Client: The target is RNA polymerase subunit sigma-70 from Subtercola, possibly just one domain of it.
Target sequence: MAETLDELEEAVASLRVVTEERERLIRRRDELIRAALKGGATWVQIQGVTGLSPRGLSLAIKRLPEE
Starting nanobody, numbered sequentially: QVQLQESGGGLVQAGGSLRLSCAASGTILVINNMGWYRQAPGKEREFVATIFDAGITLYADSVKGRFTISRDNAKNTVYLQMNSLKPEDTAVYYCAVDASKNRGDTRLTQYWGQGTQVTVSS

Backbone model:
Amino acid sequence: MAETLDELEEAVASLRVVTEERERLIRRRDELIRAALKGGATWVQIQGVTGLSPRGLSLAIKRLPEE
Amino acid sequence: QVQLQESGGGLVQAGGSLRLSCAASGTILVINNMGWYRQAPGKEREFVATIFDAGITLYADSVKGRFTISRDNAKNTVYLQMNSLKPEDTAVYYCAVDASKNRGDTRLTQYWGQGTQVTVSS
């Protein structure tokens, strides 16, 4: 019982770390999308690199803070 | 299949304004993103502004605060209101749209206008 709860705590902690890292990488990706667009990349080029749908690309920009 | 018709370019004095329009026409078309790029002689094409189907906008730093992009989805038309024009804004302005074949198709195809000249004299 106590050993299983320790393992559960470790699993939950590991999930939190991975979730935080995923969020950081998504923000970095979205910042790079905005920079690429401003640098002259087309939406087709961005879609080719990211695999995002048209709505996914729109939401990536929407999630960023205003400059 | 998709044709883009630009209008509104011309010669204007520094400090003046112009309004560009670009209407998209064609069959079996879902317009997603609409935008403007420009190219001055001897320079690479540069981004000016984009407007998404939901109305979110993005501007090049060099035009923010002076240019306003807007769209009329009923007419499949994108506009660029250019105020406080500078000689540095002199370029051929190209409209661009990204479209998919239908709502279920997530793949985009890029279409370009032929360009309209904007010349800003000092």

Consultant: The structures and the binding outcomes discussed here are all model predictions, so experiments could show something different.

Client: The first trial is T50L+D53N+I56F+L58K, all in CDR2. In the parent sequence, Thr50 touches the target's Trp43, Ile56 touches Lys62, and Leu58 lies against Arg34, Leu37 and Lys38; Asp53 has no steady contact. Does this combination tend to improve or spoil binding?

Consultant: It is predicted to spoil it badly, so the parent sequence stays. The model finds no reliable placement for the variant, so no new contacts can be read. One plausible factor is Lys58, which brings a positive charge towards the target's Arg34 and Lys38, but the four substitutions can't be separated.

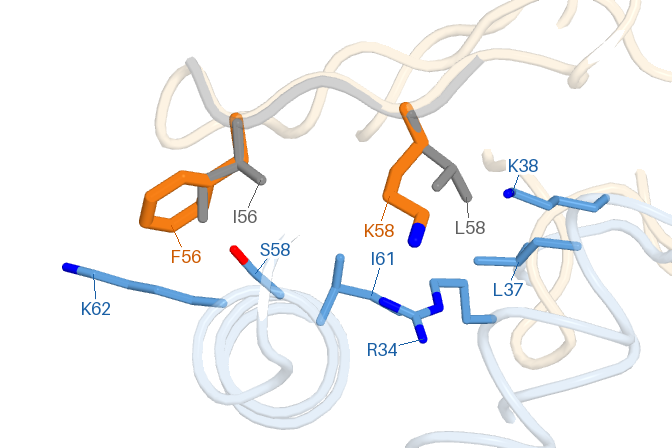
I56F and L58K laid onto the earlier pose, with old side chains in gray, new ones in orange, and the target's Arg34, Leu37, Lys38, Ser58, Ile61 and Lys62 in blue. The close-ups each come from a single predicted structure, whose polar contacts are dashed; some don't hold up in repeat predictions, and the text doesn't count them.

Client: Take T50M alone. Thr50 touches the target's Trp43. If we make it, do we lose affinity?

Consultant: Yes, predicted affinity falls, and the substitution is dropped. The variant has no trustworthy pose, so the contacts don't explain the loss. Methionine is longer than threonine and may crowd the space beside Trp43.

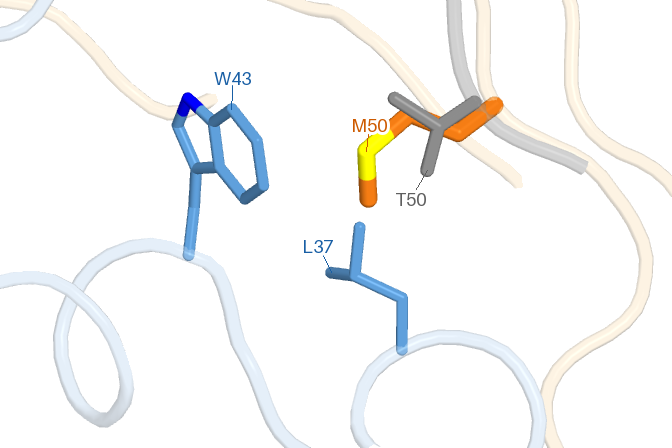
T50M beside the target's Leu37 and Trp43.

Client: Next is L58Y, at the CDR2 leucine resting against the target's Arg34, Leu37 and Lys38. True or false: it makes a weaker binder.

Consultant: True, by prediction it becomes weaker, and Leu58 is kept. Again the model settles on no clear pose. Tyrosine is bulkier than leucine, so it may not fit the same space.

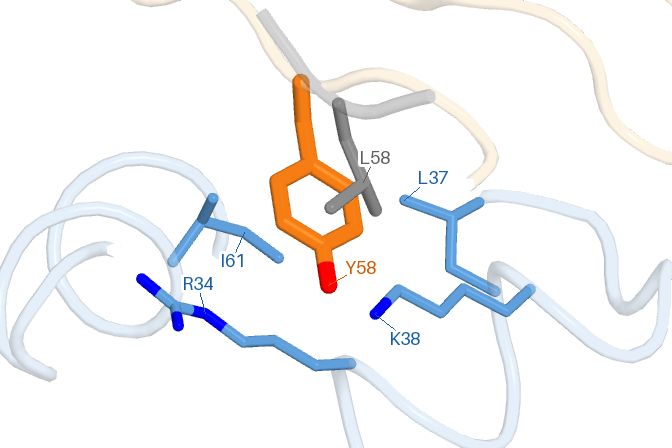
L58Y near the target's Arg34, Leu37, Lys38 and Ile61.

Client: N33G is in CDR1, where Asn33 touches the target's Trp43. Does this variant bind more tightly than the parent sequence?

Consultant: No, binding is predicted to be essentially unchanged, and the parent sequence stays. Gly33 has no side chain and loses the contact with Trp43. Elsewhere, the binder's Phe52 gives up Ile61 but reaches Pro54 and Leu57, and Ile56 reaches Ser58. Those gains may offset the loss, which suggests Asn33 contributes little here.

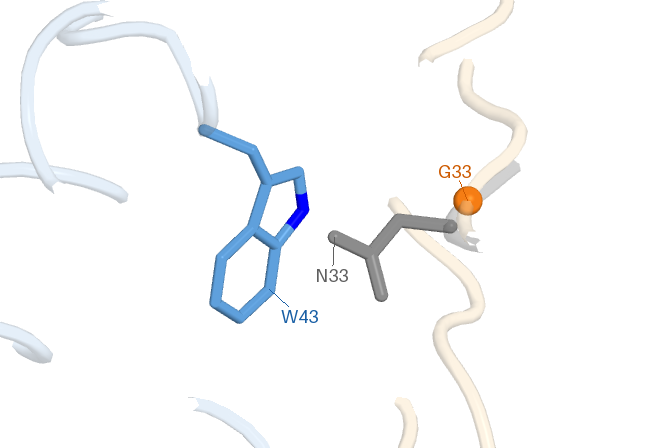
N33G beside the target's Trp43.

Client: F52E replaces a CDR2 phenylalanine that lies against the target's Trp43, Ser58 and Ile61. Would swapping to it improve our hit?

Consultant: No, the prediction is a severe setback, and Phe52 remains. The variant has no dependable pose. This is a single substitution, so the loss belongs to it: glutamate likely puts a negative charge where a hydrophobic side chain had met Trp43 and Ile61.

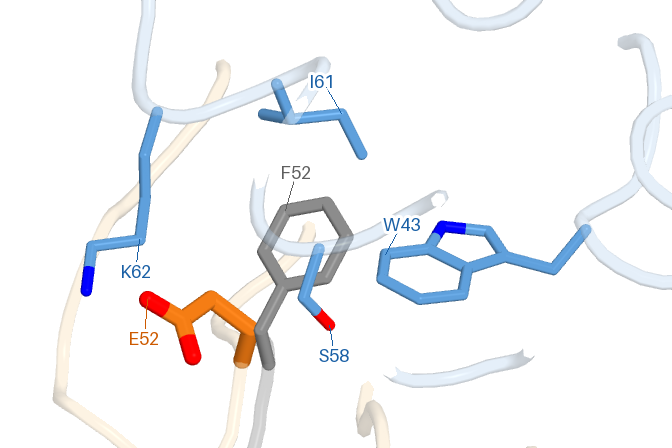
F52E near the target's Trp43, Ser58, Ile61 and Lys62.

Client: Now N33D+L58F+L108P+T109D. Asn33 touches Trp43, and Leu58 touches Arg34, Leu37 and Lys38. In CDR3, Leu108 lies against Gln47 and Pro54 and its backbone hydrogen-bonds to Gln47, while Thr109 only grazes Val44. Is this variant expected to keep, gain or lose binding?

Consultant: It is likely to lose a great deal, so none of the four is carried forward. There is no confident model to read. Proline has less backbone hydrogen-bonding capacity than leucine, which may cost the link to Gln47, though the other three substitutions could matter as much.

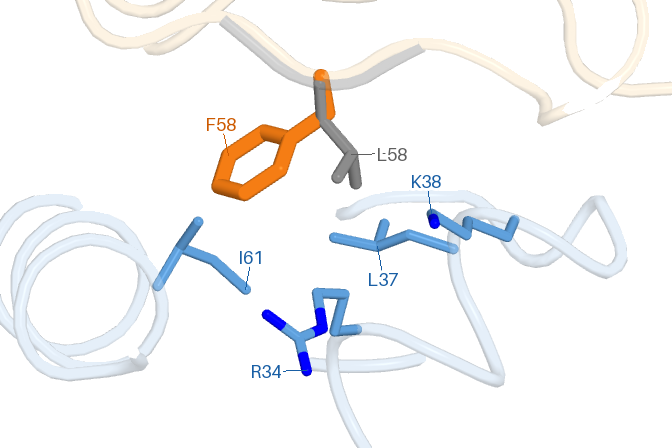
L58F laid onto the earlier pose, near the target's Arg34, Leu37, Lys38 and Ile61.

Client: Y59F removes one hydroxyl in CDR2, where Tyr59 sits at the margin of contact with the target's Lys38. Does it tend to improve or spoil binding?

Consultant: It seems to do neither, by prediction, and the parent sequence is unchanged. Phe59 keeps the same marginal position by Lys38. The lost hydroxyl probably had no important partner on the target.

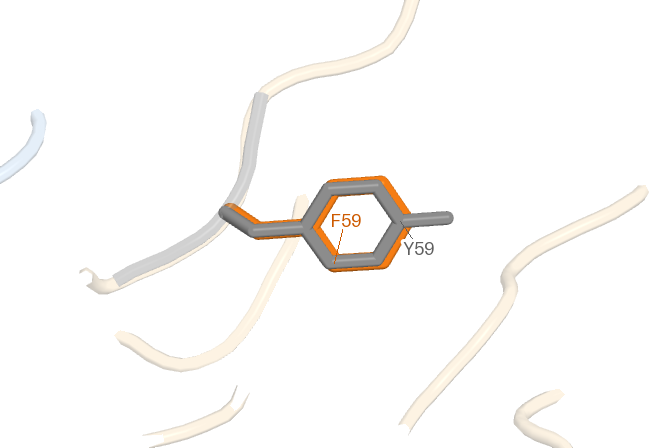
Y59F, with no target residue close enough to be drawn.

Client: Back to position 52 with F52L. Phe52 touches the target's Trp43, Ser58 and Ile61. Do we lose affinity?

Consultant: No, we are predicted to gain it, and F52L becomes part of the parent sequence. Leu52 trades Trp43 for Leu57 while keeping Ser58 and Ile61. Asn33 now hydrogen-bonds to Gln47, Asp53 touches Pro54, and Ile56 touches Ile61, although Thr106 in CDR3 loses its contacts with Gln47, Ser53 and Pro54. Leucine is smaller yet still hydrophobic, which may let the loops settle better.

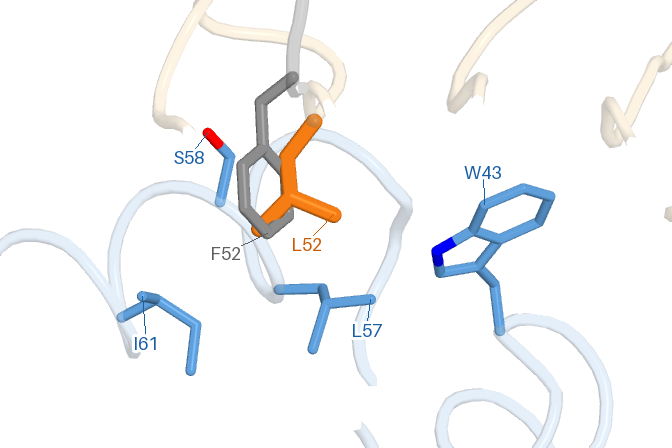
F52L near the target's Trp43, Leu57, Ser58 and Ile61.

Client: On that new parent sequence comes N33F+N102G+T106D+Q110E. Asn33 touches Trp43 and hydrogen-bonds to Gln47. In CDR3, Asn102 and Thr106 have no steady contact, while Gln110 touches Thr42 and Trp43 and hydrogen-bonds to Trp43's backbone. True or false: this makes a weaker binder.

Consultant: False, it is predicted to become a stronger binder, and all four are carried forward. Phe33 covers Trp43, Pro54 and Leu57. Asp106 touches Ser53 and Pro54, with a backbone hydrogen bond to Gln47. Glu110 hydrogen-bonds to Thr42 and also touches Val44. A likely contributor is the aromatic Phe33 on a hydrophobic patch, but the trial doesn't isolate it.

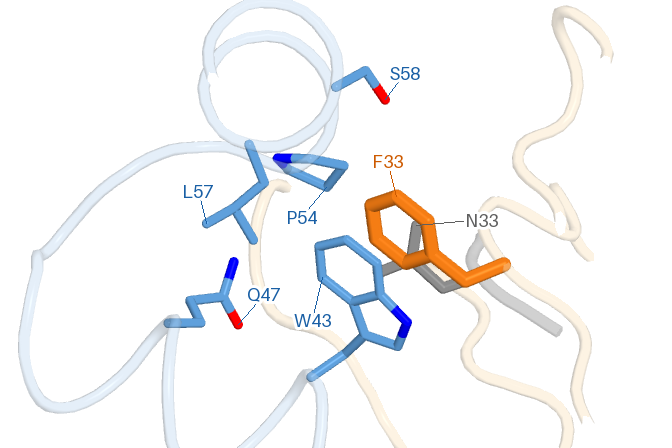
N33F near the target's Trp43, Gln47, Pro54, Leu57 and Ser58.

Client: Next, T50D+L52W+L58W+L108N. Thr50 now hydrogen-bonds to Trp43, and Leu52 touches Trp43, Ser58 and Ile61. Leu58 still lies on Arg34, Leu37 and Lys38, and Leu108 on Trp43, Gln47 and Pro54, with its backbone bond to Gln47. Does the variant bind more tightly than the parent sequence?

Consultant: No, binding is predicted to be far weaker, and the parent sequence stands. No believable pose emerges. Two tryptophans in place of leucines add considerable bulk, which may be too much for this surface, but the shares of blame are unknown.

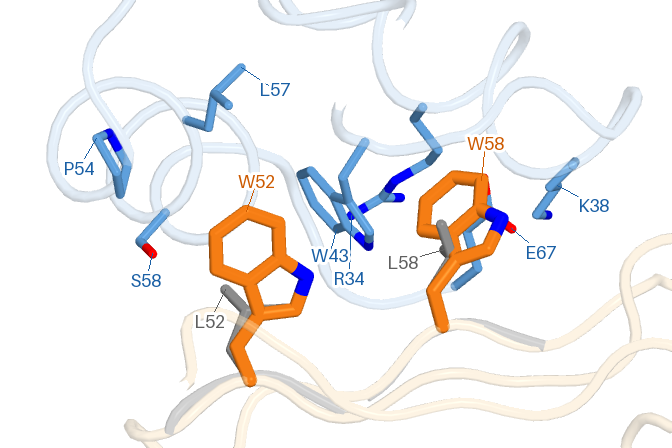
L52W and L58W laid onto the earlier pose, near the target's Arg34, Lys38, Trp43, Pro54, Leu57, Ser58 and Glu67.

Client: Then F33Y+T50S+I56V+R107Y. Phe33 touches Trp43, Pro54 and Leu57, Thr50 hydrogen-bonds to Trp43, Ile56 touches Lys62, and Arg107 in CDR3 just reaches Gln47. Would this improve our hit?

Consultant: No, it is predicted to be a major setback, and nothing is kept. The model offers no firm pose. Tyr33 would add a polar hydroxyl at a largely hydrophobic contact, a possible cost among four changes.

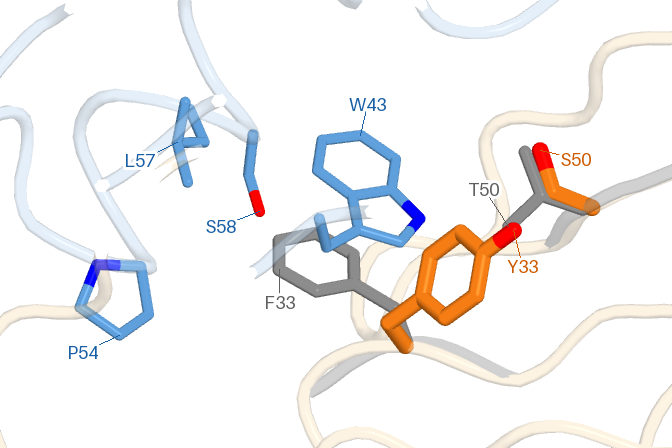
F33Y and T50S laid onto the earlier pose, near the target's Trp43, Pro54, Leu57 and Ser58.

Client: What of F33L+T50I+L58F+D98N? Phe33, Thr50 and Leu58 have the contacts already described, and Asp98 in CDR3 touches the target's Trp43. Is binding expected to hold, rise or fall?

Consultant: It is likely to fall sharply, so the parent sequence is retained. The new contacts can't be read with any confidence. Leu33 lacks the aromatic ring that faced Trp43, which may contribute, but the cause remains shared among the four.

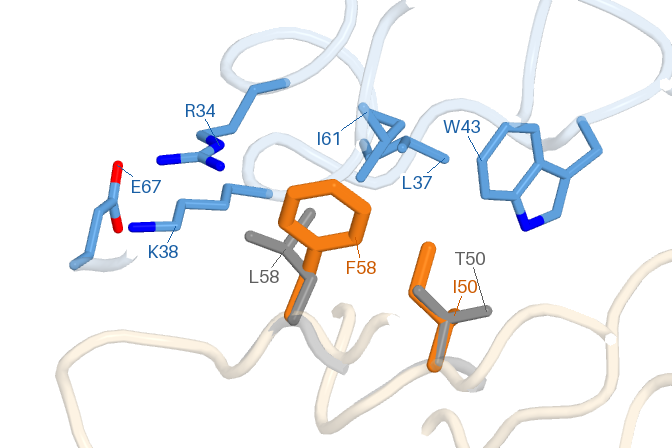
L58F and T50I laid onto the earlier pose, near the target's Arg34, Leu37, Lys38, Trp43, Ile61 and Glu67.

Client: Consider N32D+L52S+A54D+D98E. In CDR1, Asn32 touches Pro54. In CDR2, Leu52 touches Trp43, Ser58 and Ile61, while Ala54 has no steady contact. Asp98 touches Trp43. Does the set tend to improve or spoil binding?

Consultant: It is predicted to improve it, and all four join the parent sequence. Asp32 stays on Pro54 and Glu98 on Trp43, while Ser52 and Asp54 each hydrogen-bond to Ser58. Thr50 also touches Trp43, and Ile56 regains Ile61. Polar side chains meeting the polar Ser58 may explain part of the gain.

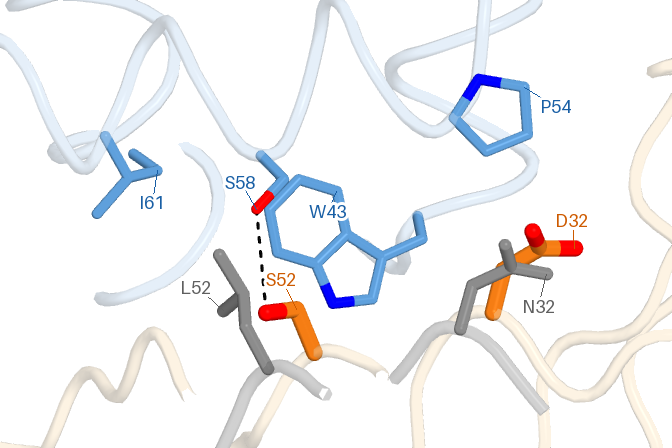
L52S and N32D near the target's Trp43, Pro54, Ser58 and Ile61.

Client: If we now make D32T+S52M+T109S+E110Q, do we lose affinity? Asp32 touches Pro54, Ser52 hydrogen-bonds to Ser58, Thr109 grazes Val44, and Glu110 hydrogen-bonds to Thr42 while touching Thr42 and Val44.

Consultant: Yes, affinity is predicted to fall, and the parent sequence stays. Met52 does reach Trp43, Ser58 and Ile61, while Thr32 and Ser109 keep their predecessors' contacts. Gln110, however, touches only Val44, and contacts from Phe33, Ile56 and Trp112 to Ser58, Ile61 and Thr42 disappear. Lost hydrogen bonds to Ser58 and Thr42 may outweigh methionine's added contact.

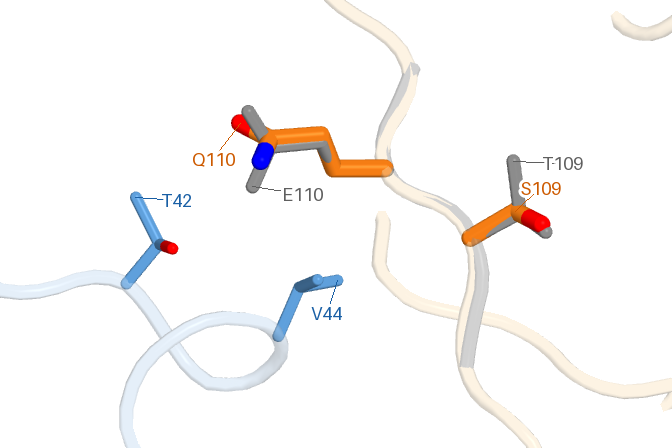
E110Q and T109S near the target's Thr42 and Val44.

Client: True or false: F33H+I56V+L108V+E110R makes a weaker binder. Phe33 covers Trp43, Pro54, Leu57 and Ser58; Ile56 touches Ile61 and Lys62; Leu108 and Glu110 keep the contacts already given.

Consultant: True, it is predicted to become much weaker, and none is adopted. No secure pose is available. Histidine is more polar than phenylalanine and may suit the hydrophobic patch less well, though three other changes accompany it.

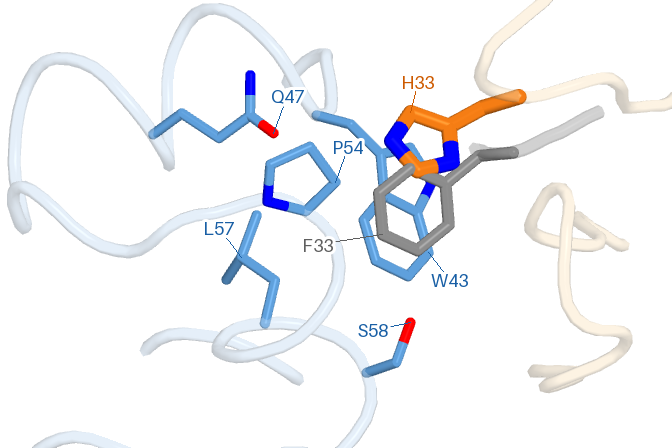
F33H near the target's Trp43, Gln47, Pro54, Leu57 and Ser58.

Client: And F33L+Y59F+R107T+E110N? Phe33 and Glu110 have the contacts just discussed, while Tyr59 and Arg107 sit at the edge, near Lys38 and Gln47. Does this variant bind more tightly than the parent sequence?

Consultant: No, binding is predicted to be far weaker, and the parent sequence is kept. The binder shifts on the target. Leu33 keeps Trp43 and Ser58 but loses Pro54 and Leu57. Asn110 exchanges Thr42 for a hydrogen bond to Gln47, Phe59 stays marginal, and Thr107 touches nothing steadily. Asp32 gains a salt bridge with Lys62, yet that does not rescue the variant. Leucine's smaller, non-aromatic side chain probably covers the patch less fully.

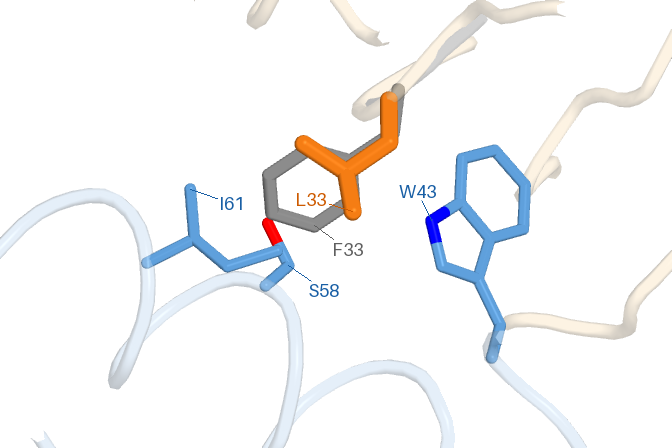
F33L, with the old binder laid onto the new pose, near the target's Trp43, Ser58 and Ile61.

Client: Which design finishes best?

Consultant: The one formed by N32D+L52S+A54D+D98E on the earlier gains, predicted to bind far better than the starting nanobody.
Final sequence: QVQLQESGGGLVQAGGSLRLSCAASGTILVIDFMGWYRQAPGKEREFVATISDDGITLYADSVKGRFTISRDNAKNTVYLQMNSLKPEDTAVYYCAVEASKGRGDDRLTEYWGQGTQVTVSS

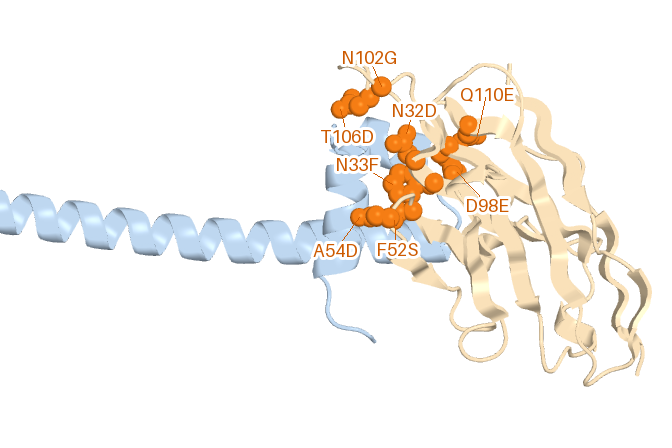
The whole final complex, with the target in pale blue, the binder in pale orange, and side chains that differ from the start as orange spheres.

Client: So what does this target want from a binder?

Consultant: The predictions favor a hydrophobic core with polar contacts around it. At position 33, phenylalanine suits Trp43, Pro54 and Leu57; tyrosine, histidine and leucine appear only in losing combinations. Leu58 looks worth keeping: tyrosine alone weakens binding, and lysine, phenylalanine and tryptophan all sit in failed sets. Leu108 also belongs to this core, with every replacement occurring in a losing group.

Position 52 depends on its surroundings. Leucine alone beats phenylalanine, and serine later succeeds alongside Asp54, where both hydrogen-bond to Ser58. Glutamate there is clearly disfavored. Thr50 should stay, since methionine alone hurts and no other replacement appears in a winning set.

Around the edge, acidic side chains fit well: Asp61 pairs with Lys38 throughout, Glu110 reaches Thr42, and Asp106 accompanies a backbone bond to Gln47. The benefit of Glu110 and Asp106 is inferred from combinations, not proven singly. Avoid placing positive charge near Arg34 and Lys38, or extra bulk at position 58. Position 59 tolerates losing its hydroxyl, so it offers little leverage.